The target is a bacterial protein of the BPSL0067 family, or possibly one domain of it, and the binder is a nanobody.

Target sequence: MSYVAANPEAYEGKKVGSGQCVAYVQIAANAPGTGTWKEGIKVIGSQPGTIAKGTVIATFVNGHYPNLSTGNHAAIYLSHDSAGIKVLDQWSGHPVTPRLISPHGGQGSASNDADAFSVVE

Starting nanobody: QVQLVESGGGLVRTGGSLRLSCAASGSISRYDEMKWYRQAPGLQREWIATIFYGGETDYASSVEGRFTGSRENEETVYLYLNNLEPEDTAVYYCEVQSVSTWRTYWGQGTQVTVSS

Predicted structure:
Amino acid sequence: MSYVAANPEAYEGKKVGSGQCVAYVQIAANAPGTGTWKEGIKVIGSQPGTIAKGTVIATFVNGHYPNLSTGNHAAIYLSHDSAGIKVLDQWSGHPVTPRLISPHGGQGSASNDADAFSVVE
Amino acid sequence: QVQLVESGGGLVRTGGSLRLSCAASGSISRYDEMKWYRQAPGLQREWIATIFYGGETDYASSVEGRFTGSRENEETVYLYLNNLEPEDTAVYYCEVQSVSTWRTYWGQGTQVTVSS
Repeated sequence: MSYVAANPEAYEGKKVGSGQCVAYVQIAANAPGTGTWKEGIKVIGSQPGTIAKGTVIATFVNGHYPNLSTGNHAAIYLSHDSAGIKVLDQWSGHPVTPRLISPHGGQGSASNDADAFSVVE
Repeated sequence: QVQLVESGGGLVRTGGSLRLSCAASGSISRYDEMKWYRQAPGLQREWIATIFYGGETDYASSVEGRFTGSRENEETVYLYLNNLEPEDTAVYYCEVQSVSTWRTYWGQGTQVTVSS
């Protein structure tokens, strides 16, 4: 079961909750605590239109959302193609804004690599 | 529309340093990510760094520890290339992915040549 924000754009320009990435998706999409998150389908591997706009996506390690200080991320999915994933997200010092996350094939931080994102179930 | 101009490339010996600049003009948002890529002859373009709003930078493993990205403002980023090696020889490109247009814009590139 995925988690879907009905109106993710309502939060643009705002600091949501703590300002961390997870707080936004929990508030906007009623996503549960990260310890319960299971890895769903990979975003980049799916056909456009398979994943609903507003769906919570995140980076996973071995099927779990890691509690690392860096290198893990959660966002609200808007759309994707082979060039990347259009999202709404926030993190410390960066309010909710649109972002295009490009695929980097495992290079750099997973939080900035479209190939690292899966649907949260 | 976004236009990007890279500068600062040149010829340098192994172990040398360069500073590359990328200047953006047109419809640029402070939230637009500015990225550095490079392309060596006969190879595919390789992502090497992303510079975020606020100056935080993510690097490819091939350049981490040697290259440093910085952001002067919404329109200008730098890439400091240190401890250069012949394998770093490439055309270096700046890229912006505009969140207002959802389009990707590229500069024409600046040549970096590292001699042994």

The site centers on a target strand running from Thr97 to Leu100, flanked by loops that carry Trp91, His94, Ser102, His104 and Gln107 to Asn112. Both chains are numbered sequentially, without an antibody numbering scheme. Every structure and binding effect described here is predicted by computation, not measured. Each variant is compared with the template, the best design so far.

## Tyrosine at 58

Q: What does tyrosine in place of Asp58, in the binder's CDR2, do?

A: The variant greatly underperforms in silico. Aspartate lies against target Gly108 and Ser109 and hydrogen-bonds to the Ser109 backbone and Asn112. Tyrosine yields no reliable docking, perhaps because its ring cannot fit this polar loop.

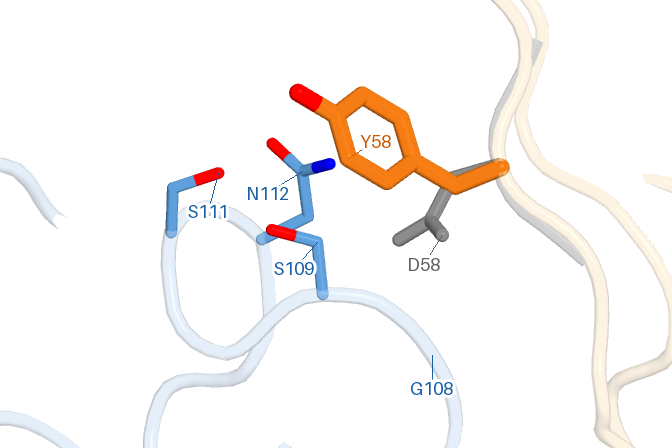
Tyrosine (orange) in place of Asp58 (gray), with the variant laid onto the template's pose, near target Gly108, Ser109 and Asn112 (blue). In every panel, a dashed line is a polar contact in that particular model; the discussion ignores those that don't recur across predictions.

## Phenylalanine at 53

Q: How does phenylalanine in place of Tyr53, also in CDR2, fare?

A: It performs about like the template, which stays. Tyrosine only grazes target Gly93 and His94, and phenylalanine grazes His94, so the hydroxyl seems dispensable.

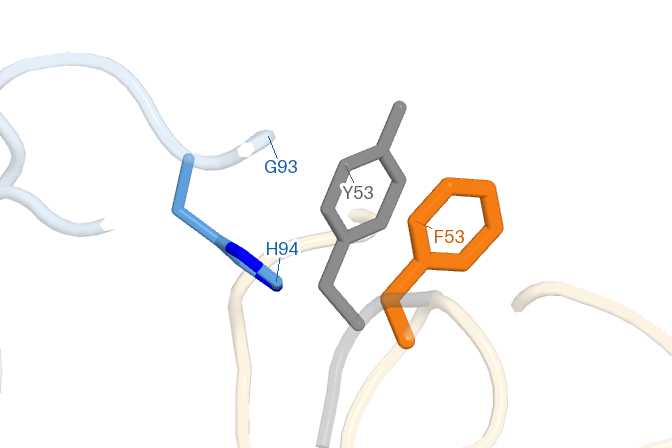
Phenylalanine in place of Tyr53, with target Gly93 and His94.

## Glycine at 102

Q: What follows from glycine in place of Trp102 in CDR3?

A: Computed performance falls far below the template's. Tryptophan covers target Lys86, Pro98, Arg99 and Leu100, whereas glycine makes no lasting contact. Binder Glu33 also stops packing against target Arg99. The broad ring probably anchors this area.

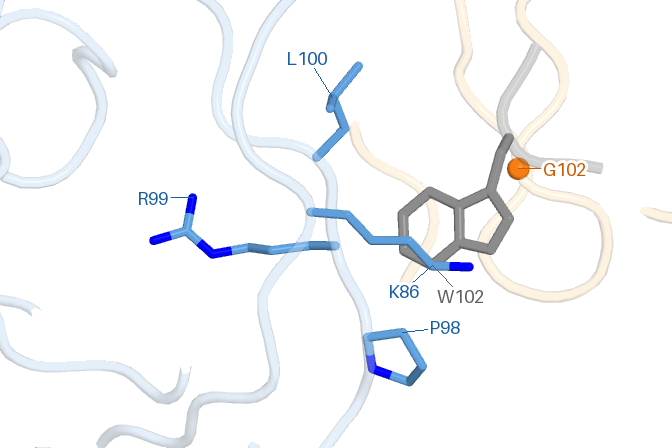
Glycine in place of Trp102, with target Lys86, Pro98, Arg99 and Leu100.

## Arginine at 102

Q: And arginine in place of the binder's Trp102?

A: This variant underperforms in silico. Arginine keeps contact with target Leu100, forms a salt bridge with Asp81 and hydrogen-bonds to the Gly84 backbone, while binder Glu56 gains a bond to target His94. These apparently cannot repay the lost packing on target Lys86, Pro98 and Arg99.

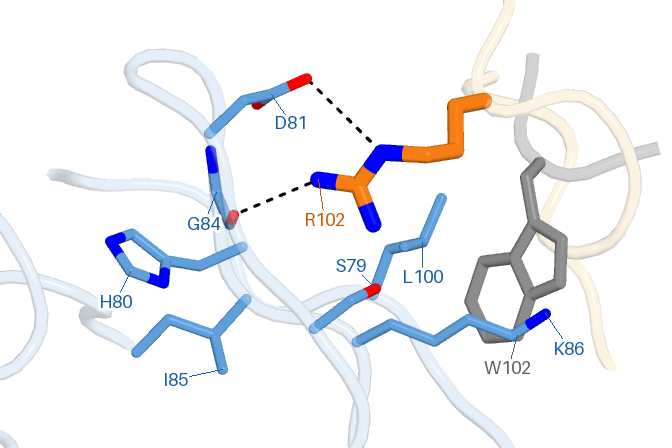
Arginine in place of Trp102, with target Asp81, Gly84, Lys86 and Leu100.

## Glutamine at 58

Q: How does glutamine in place of the binder's Asp58 compare?

A: It underperforms by a wide margin in silico. Aspartate's hold on target Ser109 and Asn112 gives way to an uncertain binding pose. Glutamine can hydrogen-bond but is longer and neutral, so polarity alone seems insufficient.

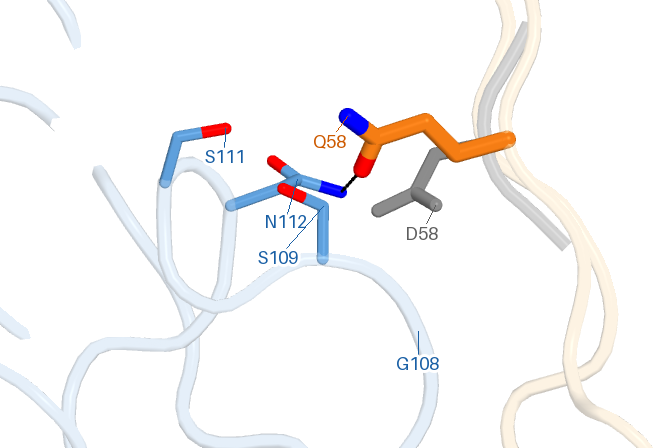
Glutamine in place of Asp58, with target Gly108, Ser109 and Asn112.

## Leucine at 99

Q: What is the effect of leucine in place of Val99 in CDR3?

A: The template outperforms it in silico. Valine rests on target Pro98, and leucine reaches Arg99 as well. The added contact does not explain the decline, though valine's compact shape may suit the position better.

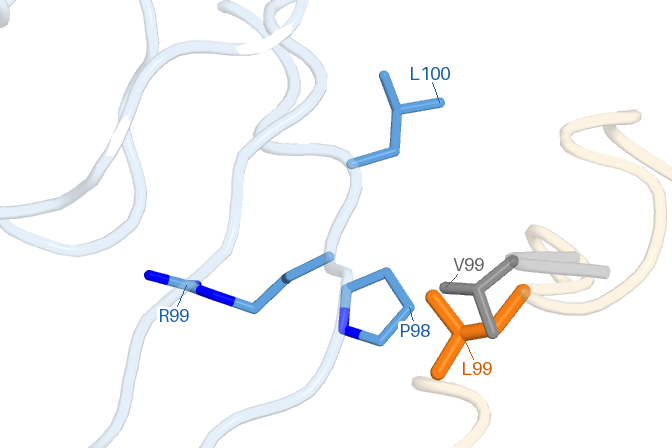
Leucine in place of Val99, with target Pro98 and Arg99.

## Histidine at 58

Q: What happens with histidine in place of the binder's Asp58?

A: The prediction is a steep decline. No dependable pose emerges, so aspartate's bonds to target Ser109 and Asn112 have no clear replacement. A mostly neutral ring is probably a poor stand-in for a small carboxylate.

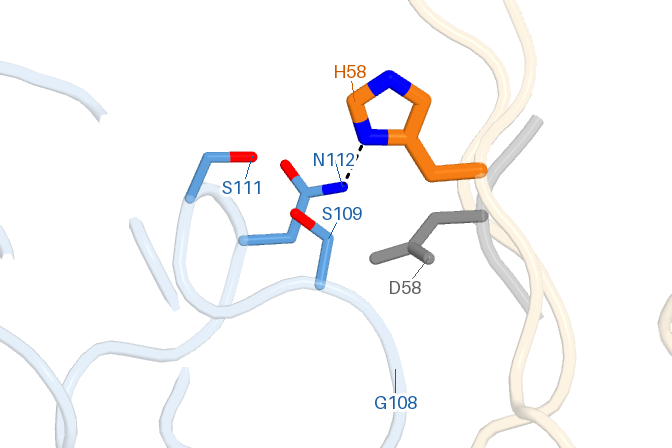
Histidine in place of Asp58, with target Gly108, Ser109 and Asn112.

## Glutamine at 35

Q: What does glutamine in place of Lys35 in CDR1 do?

A: The variant outperforms in silico and becomes the template. Lysine hydrogen-bonds to target Ser102, while glutamine, whose amide can both donate and accept, also bonds to His104. Binder Trp47 gains a bond to target His104, and binder Tyr53 and Glu56 gain bonds to target His94. This wider network plausibly explains the improvement.

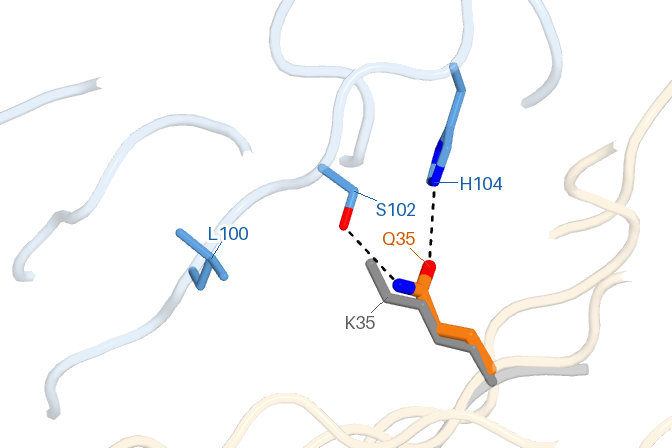
Glutamine in place of Lys35, with target Ser102 and His104.

## Serine at 53

Q: How does serine in place of the binder's Tyr53 fare?

A: It comes out roughly level in silico and is not kept. Tyrosine now packs against and hydrogen-bonds to target His94, which serine merely brushes. That contact appears to contribute little.

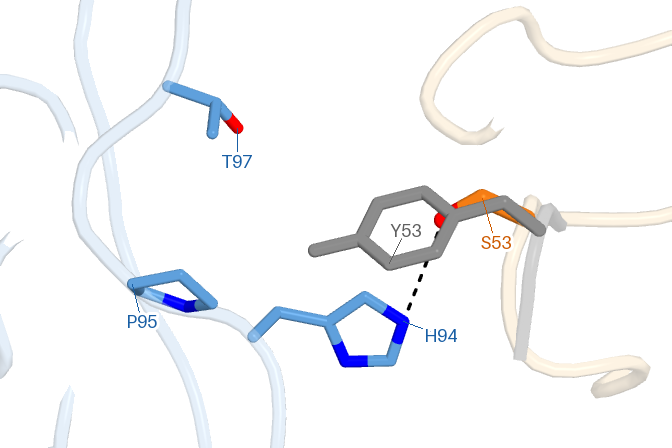
Serine in place of Tyr53, with target His94, Pro95 and Thr97.

## Histidine at 33

Q: What comes of histidine in place of Glu33 in CDR1?

A: It outperforms the template in silico and is carried forward alongside Gln35. Glutamate packs against target Arg99 and forms a salt bridge with it, while histidine keeps only the packing. The contacts leave the gain unexplained, although a neutral ring may cost less to bury than a charge.

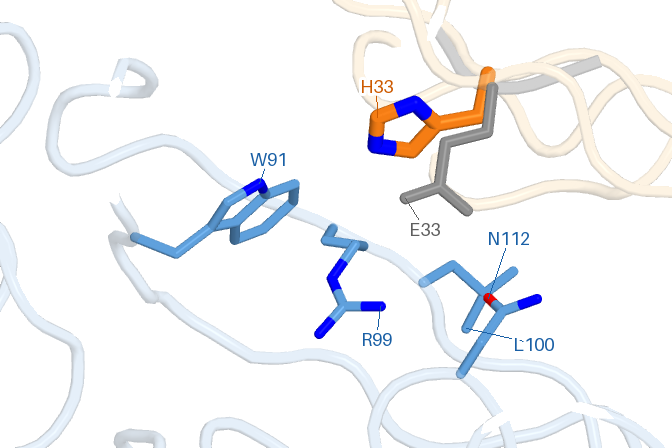
Histidine in place of Glu33, with target Trp91 and Arg99.

## Glutamate at 99

Q: What about glutamate in place of the binder's Val99?

A: In silico, it underperforms. Both side chains lie against target Pro98, so the contacts offer no clear cause. As with leucine, a longer side chain may fit less well than valine.

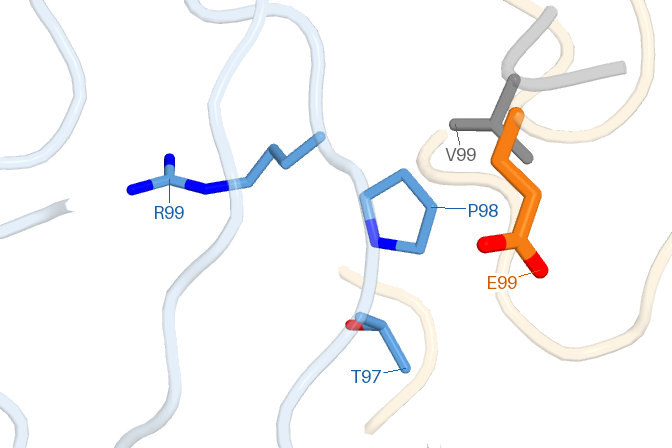
Glutamate in place of Val99, with target Thr97, Pro98 and Arg99.

## Isoleucine at 58

Q: How does isoleucine in place of the binder's Asp58 perform?

A: It falls far short of the template in silico, with no trustworthy placement on the target. Its hydrocarbon side chain cannot reproduce aspartate's bonds to target Ser109 and Asn112, a likely cause.

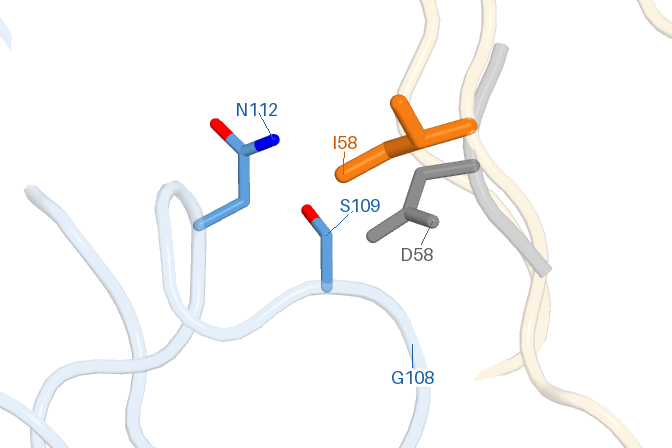
Isoleucine in place of Asp58, with target Gly108, Ser109 and Asn112.

## Lysine at 35

Q: What happens with lysine in place of the binder's Gln35, restoring the starting residue?

A: The reversion underperforms in silico. The bond to target Ser102 survives, but the one to His104 goes, as does binder Thr50's bond to target Asn112. Glutamine's advantage thus holds with binder His33 present.

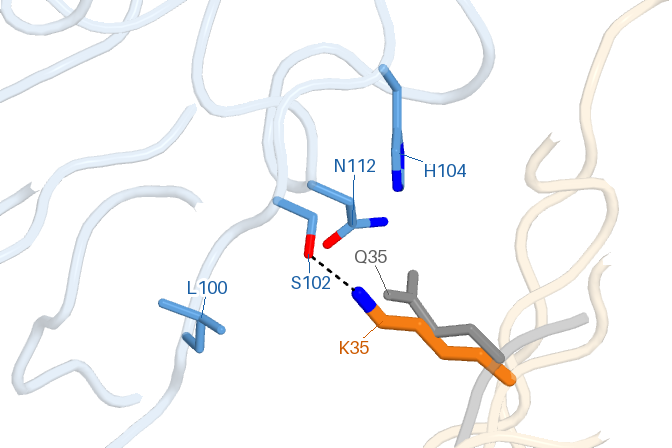
Lysine in place of Gln35, with target Ser102, His104 and Asn112.

## Histidine at 56

Q: What does histidine in place of Glu56 in CDR2 do?

A: This substitution underperforms in the prediction. Glutamate packs against and hydrogen-bonds to target His94, whereas histidine finds no stable contact. Bonds from binder Thr50 to target Asn112 and binder Gln97 to target Ser102 also vanish, suggesting that the carboxylate helps seat the wider interface.

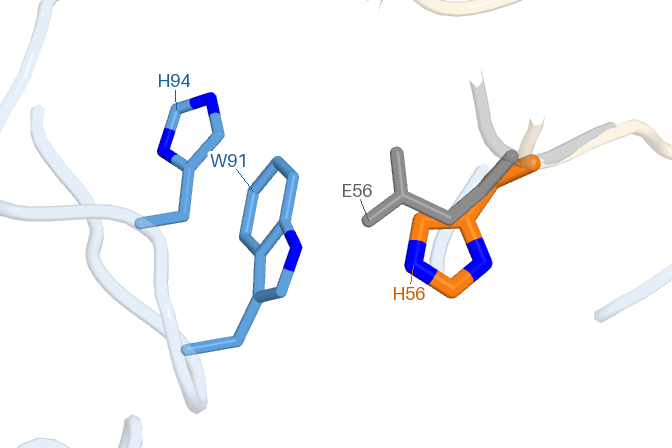
Histidine in place of Glu56, with target Trp91 and His94.

## Phenylalanine at 97

Q: How does phenylalanine in place of Gln97 in CDR3 compare?

A: It outperforms in silico, joining His33 and Gln35 in the template. Glutamine touches target Leu100 and hydrogen-bonds to Ser102. Phenylalanine gives up that bond but spreads across target Lys86, Arg99 and Leu100. Binder Trp102 leaves target Leu100, and binder Tyr53 loses its bond to target His94. Covering leucine and the hydrocarbon stems of lysine and arginine probably outweighs these losses.

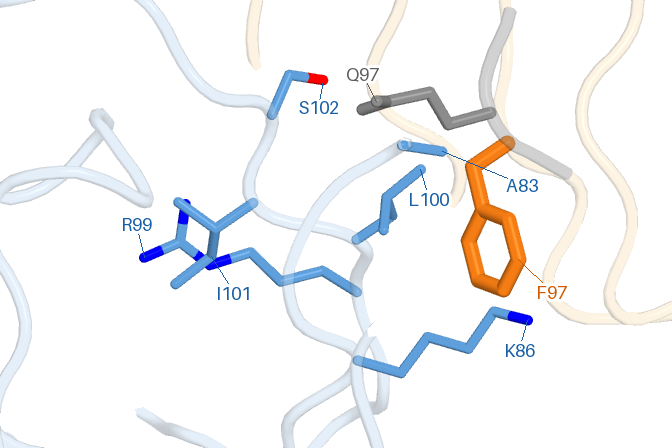
Phenylalanine in place of Gln97, with target Lys86, Arg99, Leu100 and Ser102.

## Leucine at 58

Q: What results from leucine in place of the binder's Asp58?

A: The variant underperforms heavily in silico. Leucine packs against target Ser109 and Asn112 but lacks aspartate's hydrogen bonds. Bonds from binder Trp47 to target His104 and binder Glu56 to target His94 disappear too. A similar shape apparently cannot replace the carboxylate.

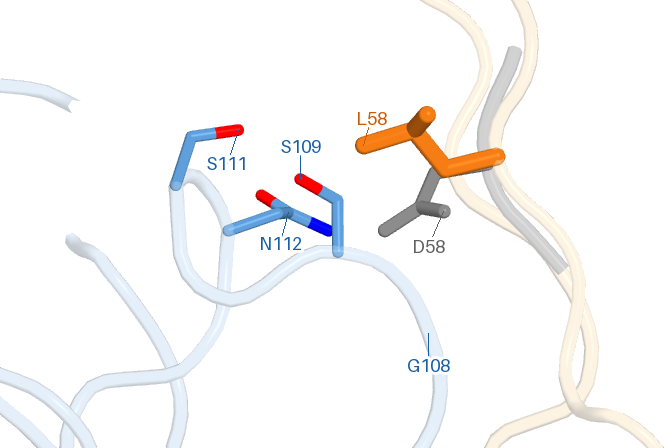
Leucine in place of Asp58, with target Gly108, Ser109 and Asn112.

## Glutamate at 58

Q: And glutamate in place of the binder's Asp58?

A: It underperforms in silico, though less severely than the other substitutions here. Glutamate preserves the bonds to the target's Ser109 backbone and Asn112, but binder Phe52 loses contact with target Trp91. The charge seems to suit the loop, while the extra length may disturb neighboring packing.

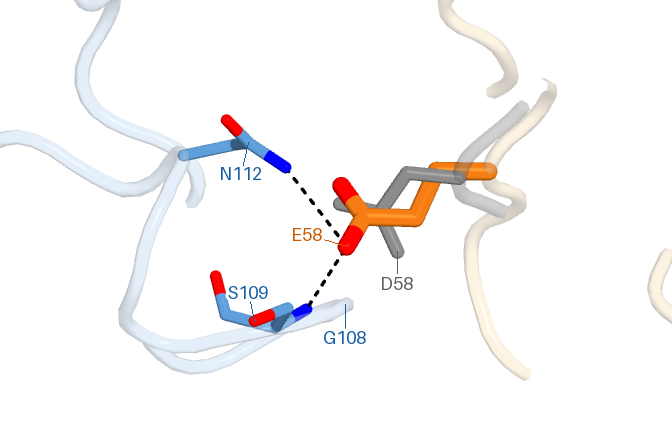
Glutamate in place of Asp58, with target Gly108, Ser109 and Asn112.

## What the target wants

The best design carries His33, Gln35 and Phe97. It far outperforms the starting nanobody in silico, and its interface is predicted with confidence.

Final nanobody: QVQLVESGGGLVRTGGSLRLSCAASGSISRYDHMQWYRQAPGLQREWIATIFYGGETDYASSVEGRFTGSRENEETVYLYLNNLEPEDTAVYYCEVFSVSTWRTYWGQGTQVTVSS

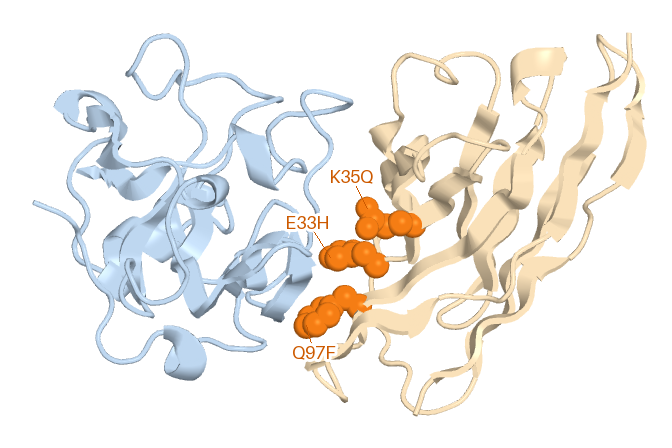
The final complex, with the target pale blue, the binder pale orange and the side chains that differ from the start as orange spheres.

Along the target's strands, the predictions favor rings on the binder: Phe97 over target Lys86, Arg99 and Leu100, Trp102 over target Leu78, Lys86 and Pro98, and His33 against target Arg99 and nearby Trp91. Compact binder Val99 is preferred beside target Pro98.

At the target's loops, they favor well-fitted hydrogen-bonding groups: binder Asp58 for target Ser109 and Asn112, binder Gln35 for target Ser102 and His104, and binder Glu56 for target His94. Binder position 53 tolerates both phenylalanine and serine.

On the binder, the predictions argue against replacing Asp58, especially with an uncharged residue, and against removing the ring at 102, lengthening the side chain at 99, or using lysine at 35 or histidine at 56. A salt bridge is no guarantee of better predicted binding: at both 33 and 102, a ring that packs does better.